Engineer: The target is the putative transcriptional regulator ycf27 from Micromonosporaceae, possibly just one domain of it. The site spans an acid-rich helix and neighbouring loops, and the starting design is an 83-residue minibinder.

Target sequence: MNENLILIADDDADVRDLLSVSLEAAGFRAVGAKDGHTAARILTVAKPIGMITDVRMPAMNGMELCQLARSTPSVRDMAILMVSGNSHAYDVDAGMISGADGYLAKPLTPKDLVAELQNLISRRHPAA

Starting binder: MKIDFRKIFEEMLDELEELKEQTDNPDDIRQIEHGIRKVREMMSWPGPDGLLDEEGLLYTRAFIRYMRRFIRRERRRIRRRNR

Computed backbone of the complex, before any changes:
């Protein structure tokens, strides 16, 4: 896996921008995907150490993307943080069942995002 | 360079409080209150006064752009419910 690379899967360009600048300020490299299909290709090729995915995206939603990652041996241990703008309890439960490690409700601050993602990565990959 | 983020955040808080008064829907209220908390967290960053390094300025501007879009989306949703 690429120890420094985070995949951002969200169809909202302002979300991708906020997350990218926040992650880069924390020392990560970020790559954005505007839909689940593009995210799936990047995840198999670039093998990021973590992914932040929206629940709802065109082509392949965040739950399907989580299931794909967990069924793909090269990235099955990737840290996955799911984010959602409309947080129903049902969406949180479905995300965790699909393989997400954590969940944040939009709107986000850079601090929340980086702290949670670093925590999830540390739990998945304790030897750095 | 000094940018008055406090005034911008105060304006956002005013808009969010206004928007909260326009709805009785509990999901809308919860989402708006969450937004208010996040703006206040950004305002309570007391660190160096306007002494954000270049990265801090970038993410603060990105947050402002993101929050303005959030407010616009919530306003549109609430207007549609009230019709």
């Amino acid at each position: 896996m690429n120890e420094n690379l985070i995949l951002i899967a969200d169809d909202d360009a302002d979300v991708r921008d906020l997350l990218s600048v926040s992650l880069e300020a924390a020392g990560f490299r970020a790559v954005g995907a505007k839909d689940g299909h593009t995210a799936a290709r990047i995840l198999t090729v670039a093998k990021p150490i973590g992914m932040i995915t929206d629940v709802r995206m065109p082509a392949m939603n965040g739950m399907e993307l989580c299931q794909l990652a967990r069924s793909t041996p090269s990235v099955r241990d990737m840290a996955i943080l799911m984010v959602s703008g409309n947080s129903h309890a049902y969406d949180v439960d479905a995300g965790m069942i699909s393989g997400a490690d954590g969940y944040l409700a939009k709107p986000l601050t850079p601090k929340d995002l980086v702290a949670e993602l670093q925590n999830l990565i540390s739990r998945r990959h304790p030897a750095a | 360079m000094k940018i008055d983020f406090r005034k911008i955040f105060e304006e956002m808080l005013d808009e969010l409080e206004e928007l909260k008064e326009q709805t009785d829907n509990p999901d809308d209220i919860r989402q708006i209150e969450h937004g208010i908390r996040k703006v206040r967290e950004m305002m309570s960053w007391p660190g160096p006064d306007g002494l954000l390094d270049e990265e801090g300025l970038l993410y603060t501007r990105a947050f402002i752009r993101y929050m303005r879009r959030f407010i616009r989306r919530e306003r549109r949703r609430i207007r549609r419910r009230n019709r």

How do they meet?

Analyst: All the structures and binding changes here are computed by a model that judges predicted interfaces; nothing is measured. The binder's second helix lies along the target's stretch from A105 to D112. Its third helix covers the target's L18, P107 and P110, and offers arginines to the acidic D12, D14 and D17. Each variant is compared with the incumbent, the best design so far.

Engineer: Is H34M something I'd regret ordering, binding-wise?

Analyst: Probably; predicted binding gets worse. H34, in the binder's second helix, rests against the target's A105 and P107 and hydrogen-bonds to their backbone. With methionine, the model cannot place the binder reliably. Methionine lacks the ring nitrogens that make such bonds, which may be why.

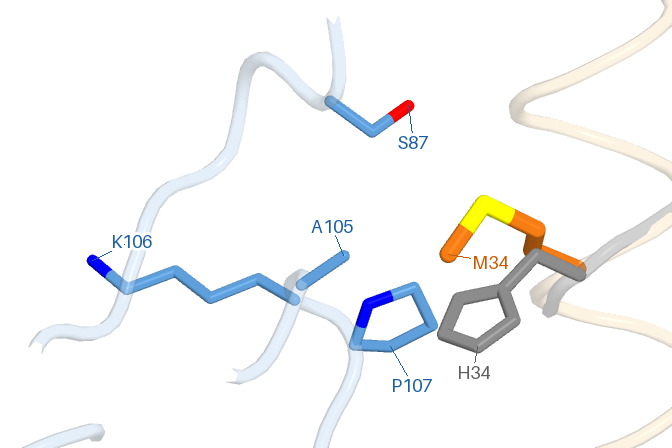
Binder substitution H34M near target S87, A105, K106 and P107, with the old side chain gray, the new one orange and target residues blue. Throughout, dashed lines are the polar contacts of just the one model drawn; the discussion ignores those that don't recur across predictions.

Engineer: If K38R went into the binder, would the complex be more or less stable?

Analyst: Less stable, by the prediction. K38, a turn further along, lies across the target's P107 and T109 and forms a salt bridge with D112. Arginine keeps the charge, yet the variant has no dependable binding position. Its broader tip may fit poorly here.

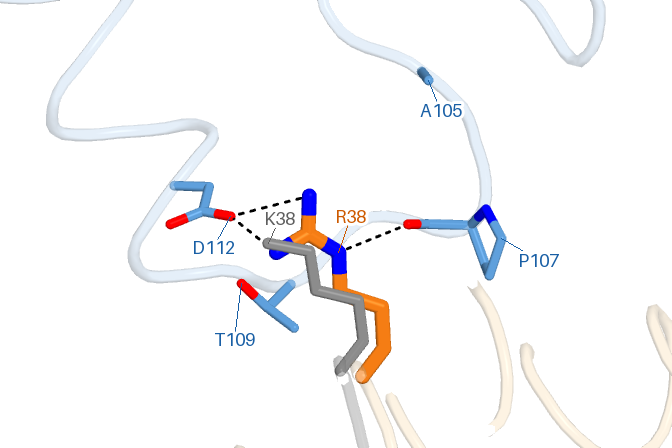
Binder substitution K38R with target A105, P107, T109 and D112.

Engineer: Would F70T make the binder better?

Analyst: Probably not; predicted binding looks unchanged. F70, in the third helix, touches the target's P107, and the smaller threonine has no lasting contact. Elsewhere, the binder's H34 gains a hydrogen bond to the K106 backbone, E41 meets T109 and W45 meets P110, while K38 and F63 leave T109 and Y66 leaves L18. The gains and losses may cancel. The starting design remains the incumbent.

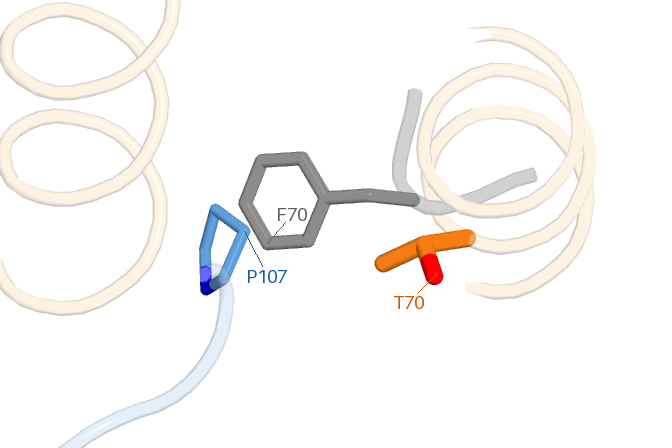
Binder substitution F70T beside target P107.

Engineer: What is the impact of Y66L on binding strength?

Analyst: Predicted strength decreases. Y66 sits centrally on the third helix, against the target's V15, L18, P107 and L108, and hydrogen-bonds to the L108 backbone. The leucine variant's placement is uncertain. Leucine suits nonpolar surroundings, but presumably lacks the reach and the hydroxyl this spot needs.

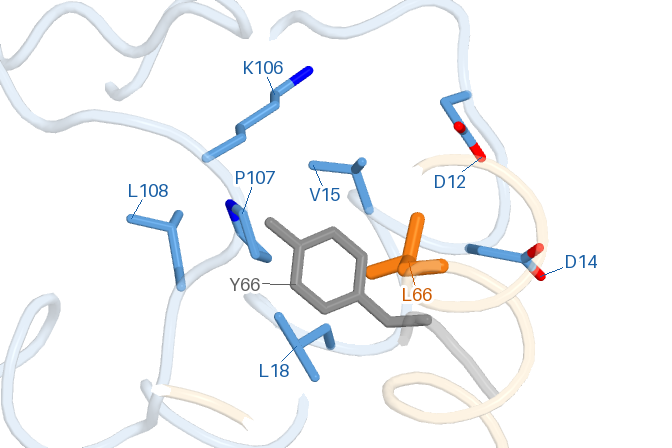
Binder substitution Y66L among target D12, D14, V15, L18, K106, P107 and L108.

Engineer: Would I regret ordering R69Y?

Analyst: Probably; the model expects weaker binding. R69, on the same helix, forms salt bridges with the target's D12 and D14. With tyrosine, no trustworthy complex emerges. A neutral ring cannot balance those acids, so the lost charge is a likely cause.

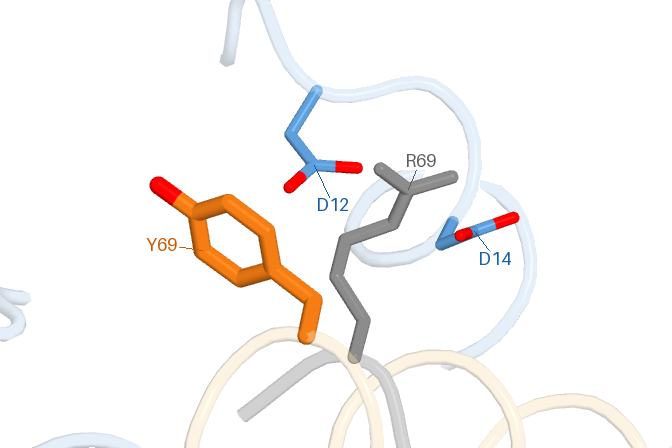
Binder substitution R69Y facing target D12 and D14.

Engineer: With F63W, would the complex be more or less stable?

Analyst: More stable, according to the model. F63, in the third helix, touches only the target's T109. Tryptophan instead meets L18 and P110 and hydrogen-bonds to the L108 backbone. Its larger ring system carries an NH donor that phenylalanine lacks, so it plausibly combines nonpolar coverage with a polar anchor. This variant becomes the incumbent.

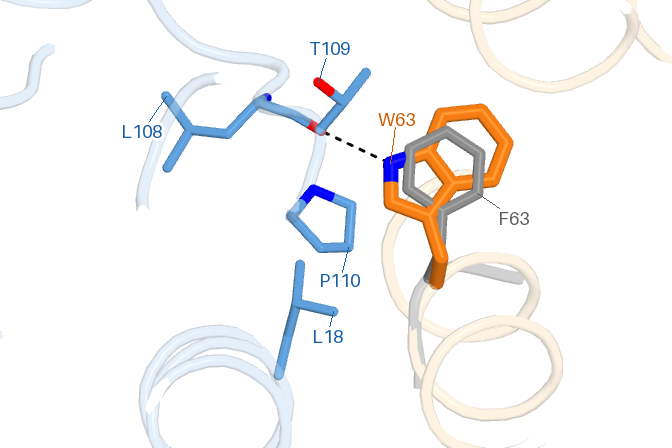
Binder substitution F63W with target L18, L108, T109 and P110.

Engineer: Would R30A improve on that?

Analyst: Probably not; computed binding is about the same. R30, in the second helix, only grazes the target's S87 and H88, and alanine makes no persistent contact. The arginine seems to contribute little, and the incumbent stays.

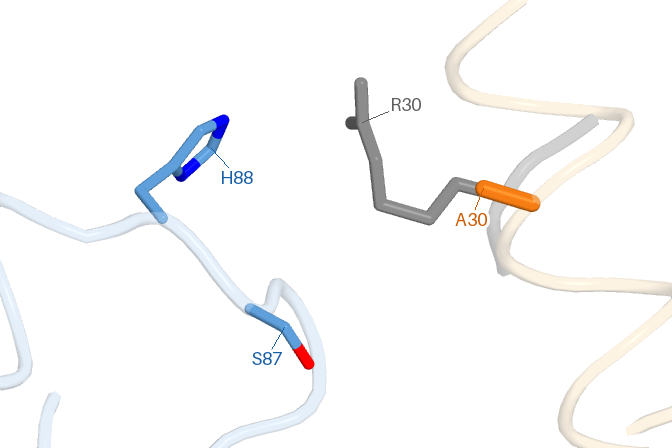
Binder substitution R30A near target S87 and H88.

Engineer: How does W63Y affect binding strength?

Analyst: It decreases in the prediction. Like tryptophan, tyrosine touches the target's L18 and P110 and hydrogen-bonds to the L108 backbone, so the contacts don't explain the drop. The larger ring may simply fill the space better. W63 is kept.

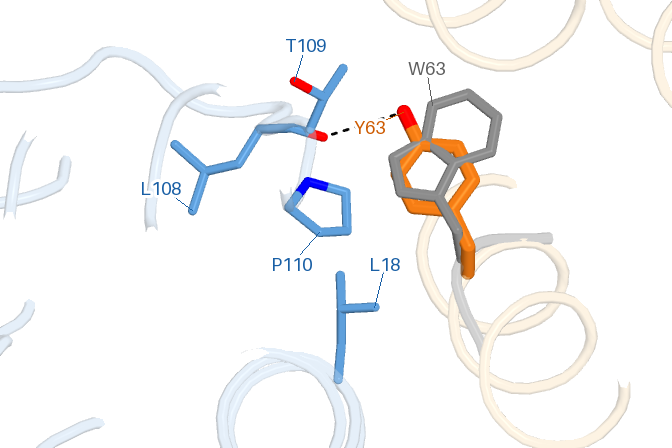
Binder substitution W63Y with target L18, L108, T109 and P110.

Engineer: Is Y66M an order I'd regret?

Analyst: Probably; modelled binding worsens. Methionine retains the target's L18 and P107 but loses V15 and the hydrogen bond to L108. The binder's A62 gains contact with D17, but Q31 loses its bond to the K106 backbone, and the salt bridges from R69 to D14 and R73 to D12 disappear. Together with the leucine result, this suggests tyrosine's ring and hydroxyl help seat the surrounding interface.

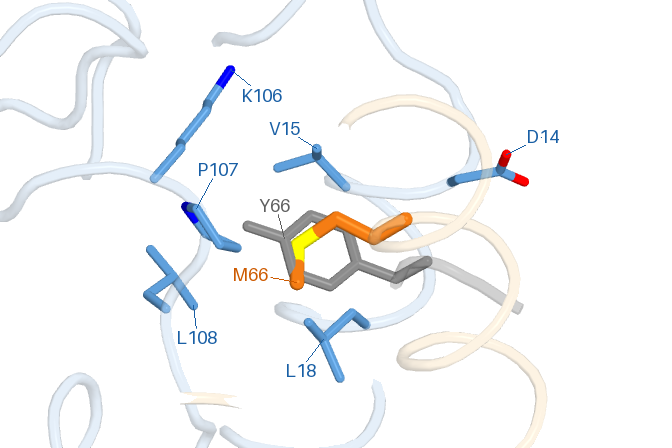
Binder substitution Y66M among target D14, V15, L18, K106, P107 and L108.

Engineer: Would E41Y leave the complex more or less stable?

Analyst: Far less stable, as computed. E41, in the second helix, sits near the target's D112, another negative charge. Removing that repulsion sounds helpful, yet with tyrosine the model finds no convincing arrangement. The original contact doesn't explain this, though a bulky ring may be hard to accommodate.

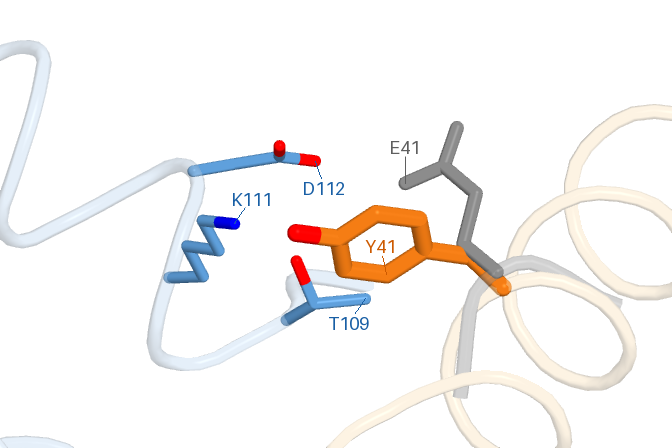
Binder substitution E41Y near target T109, K111 and D112.

Engineer: Would Y59I make the binder better?

Analyst: Probably, yes; predicted binding improves greatly. In the incumbent, Y59 on the third helix touches the target's V21 and P110. Isoleucine keeps both and adds S22. A compact, branched side chain seems to nestle between the target's helix and that proline better than a long, flat ring. The new incumbent carries F63W and Y59I.

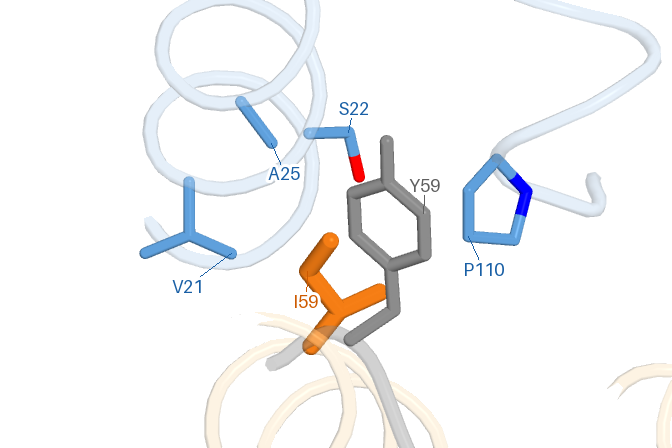
Binder substitution Y59I with target V21, S22, A25 and P110.

Engineer: What does E55Q do to binding strength?

Analyst: Predicted strength is essentially unaffected. E55 lies early in the third helix against the target's A25, and glutamine does the same. Alanine offers no charged partner, so neutralizing the glutamate plausibly matters little. E55 stays.

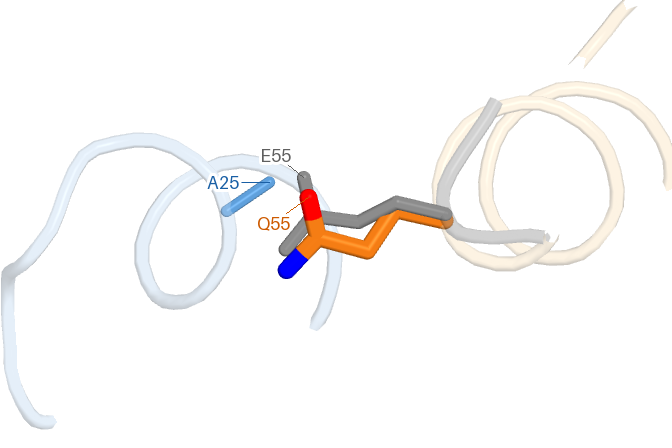
Binder substitution E55Q beside target A25.

Engineer: Binding-wise, would I regret I59F?

Analyst: Probably; the prediction is much worse. Phenylalanine keeps the target's V21 and S22 but trades P110 for A25, and the binder's M42 also loses P110. The ring apparently sits further along the target's helix, leaving the proline less covered. Being hydrophobic is not enough here.

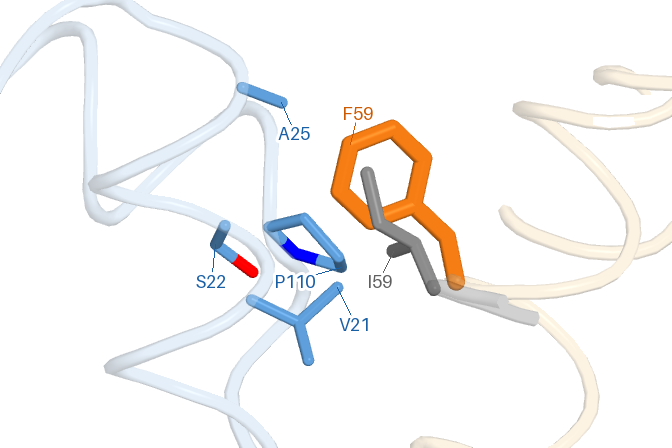
Binder substitution I59F with target V21, S22, A25 and P110.

Engineer: If E55H went in, would the complex be more or less stable?

Analyst: About equally stable in the model. Histidine touches the target's A25 just as glutamate does. This edge position appears to tolerate different polar side chains, and the incumbent is unchanged.

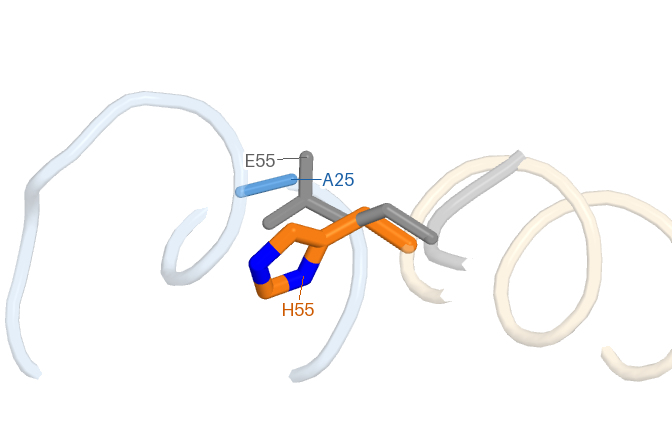
Binder substitution E55H beside target A25.

Engineer: Would I59R give a better binder?

Analyst: Probably not; predicted binding looks worse. Arginine touches the target's V21, S22 and A25, giving up isoleucine's contact with P110, and brings a charge to a mostly nonpolar patch. Of the residues tried here, only isoleucine meets both S22 and P110, which may explain its advantage.

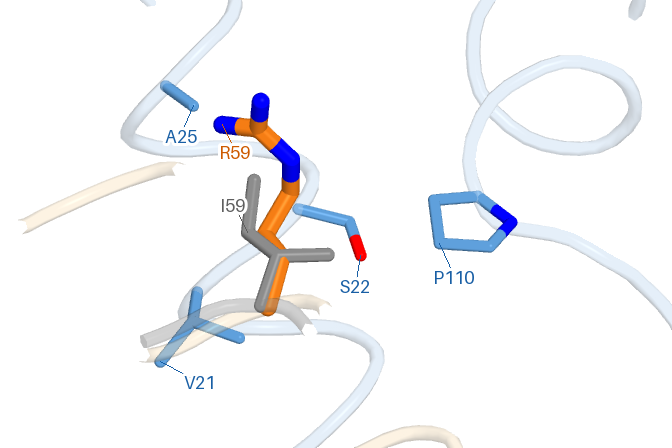
Binder substitution I59R with target V21, S22, A25 and P110.

Engineer: What is the impact of F70W on binding strength?

Analyst: Computed strength hardly moves. Tryptophan rests against the target's P107 as phenylalanine does, while the binder's Q31 loses its hydrogen bond to the K106 backbone. The extra ring surface finds no new partner, and F70 stays.

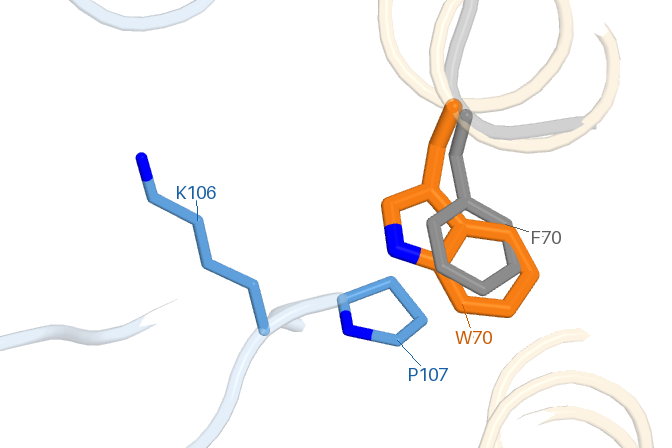
Binder substitution F70W near target K106 and P107.

Engineer: Which design comes out best overall?

Analyst: The one carrying F63W and Y59I. It is predicted to bind far better than the start, and its modelled interface is confident.

Final binder: MKIDFRKIFEEMLDELEELKEQTDNPDDIRQIEHGIRKVREMMSWPGPDGLLDEEGLLITRAWIRYMRRFIRRERRRIRRRNR

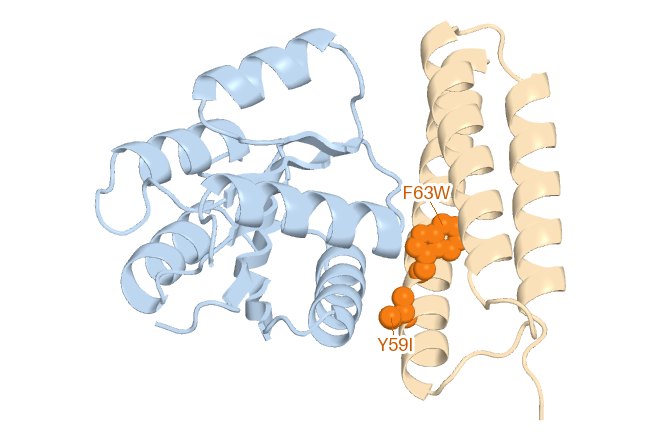
The whole final complex, with the target pale blue, the binder pale orange and the changed side chains, I59 and W63, as orange spheres.

Engineer: So what does this target want from a binder?

Analyst: The predictions favor a closely fitted nonpolar core with hydrogen bonds to the target's backbone. On the binder, that means compact, branched I59 against the target's V21, S22 and P110, with W63 and Y66 covering L18 and bonding to L108. Around this core, they favor H34 for the backbone of A105 and P107, lysine at 38 for D112, and positive R69 for D12 and D14. The binder's Q31, R65 and R73 add polar contacts in the model, but are never varied.

Binder positions 30, 55 and 70 tolerate the substitutions tried, without predicted gain. The predictions argue against aromatic rings or arginine at 59, smaller rings at 63, and leucine or methionine at 66. They also disfavor methionine at 34, arginine at 38, and tyrosine at 41 or 69. At this site, shape and hydrogen bonding appear to count alongside charge and hydrophobicity.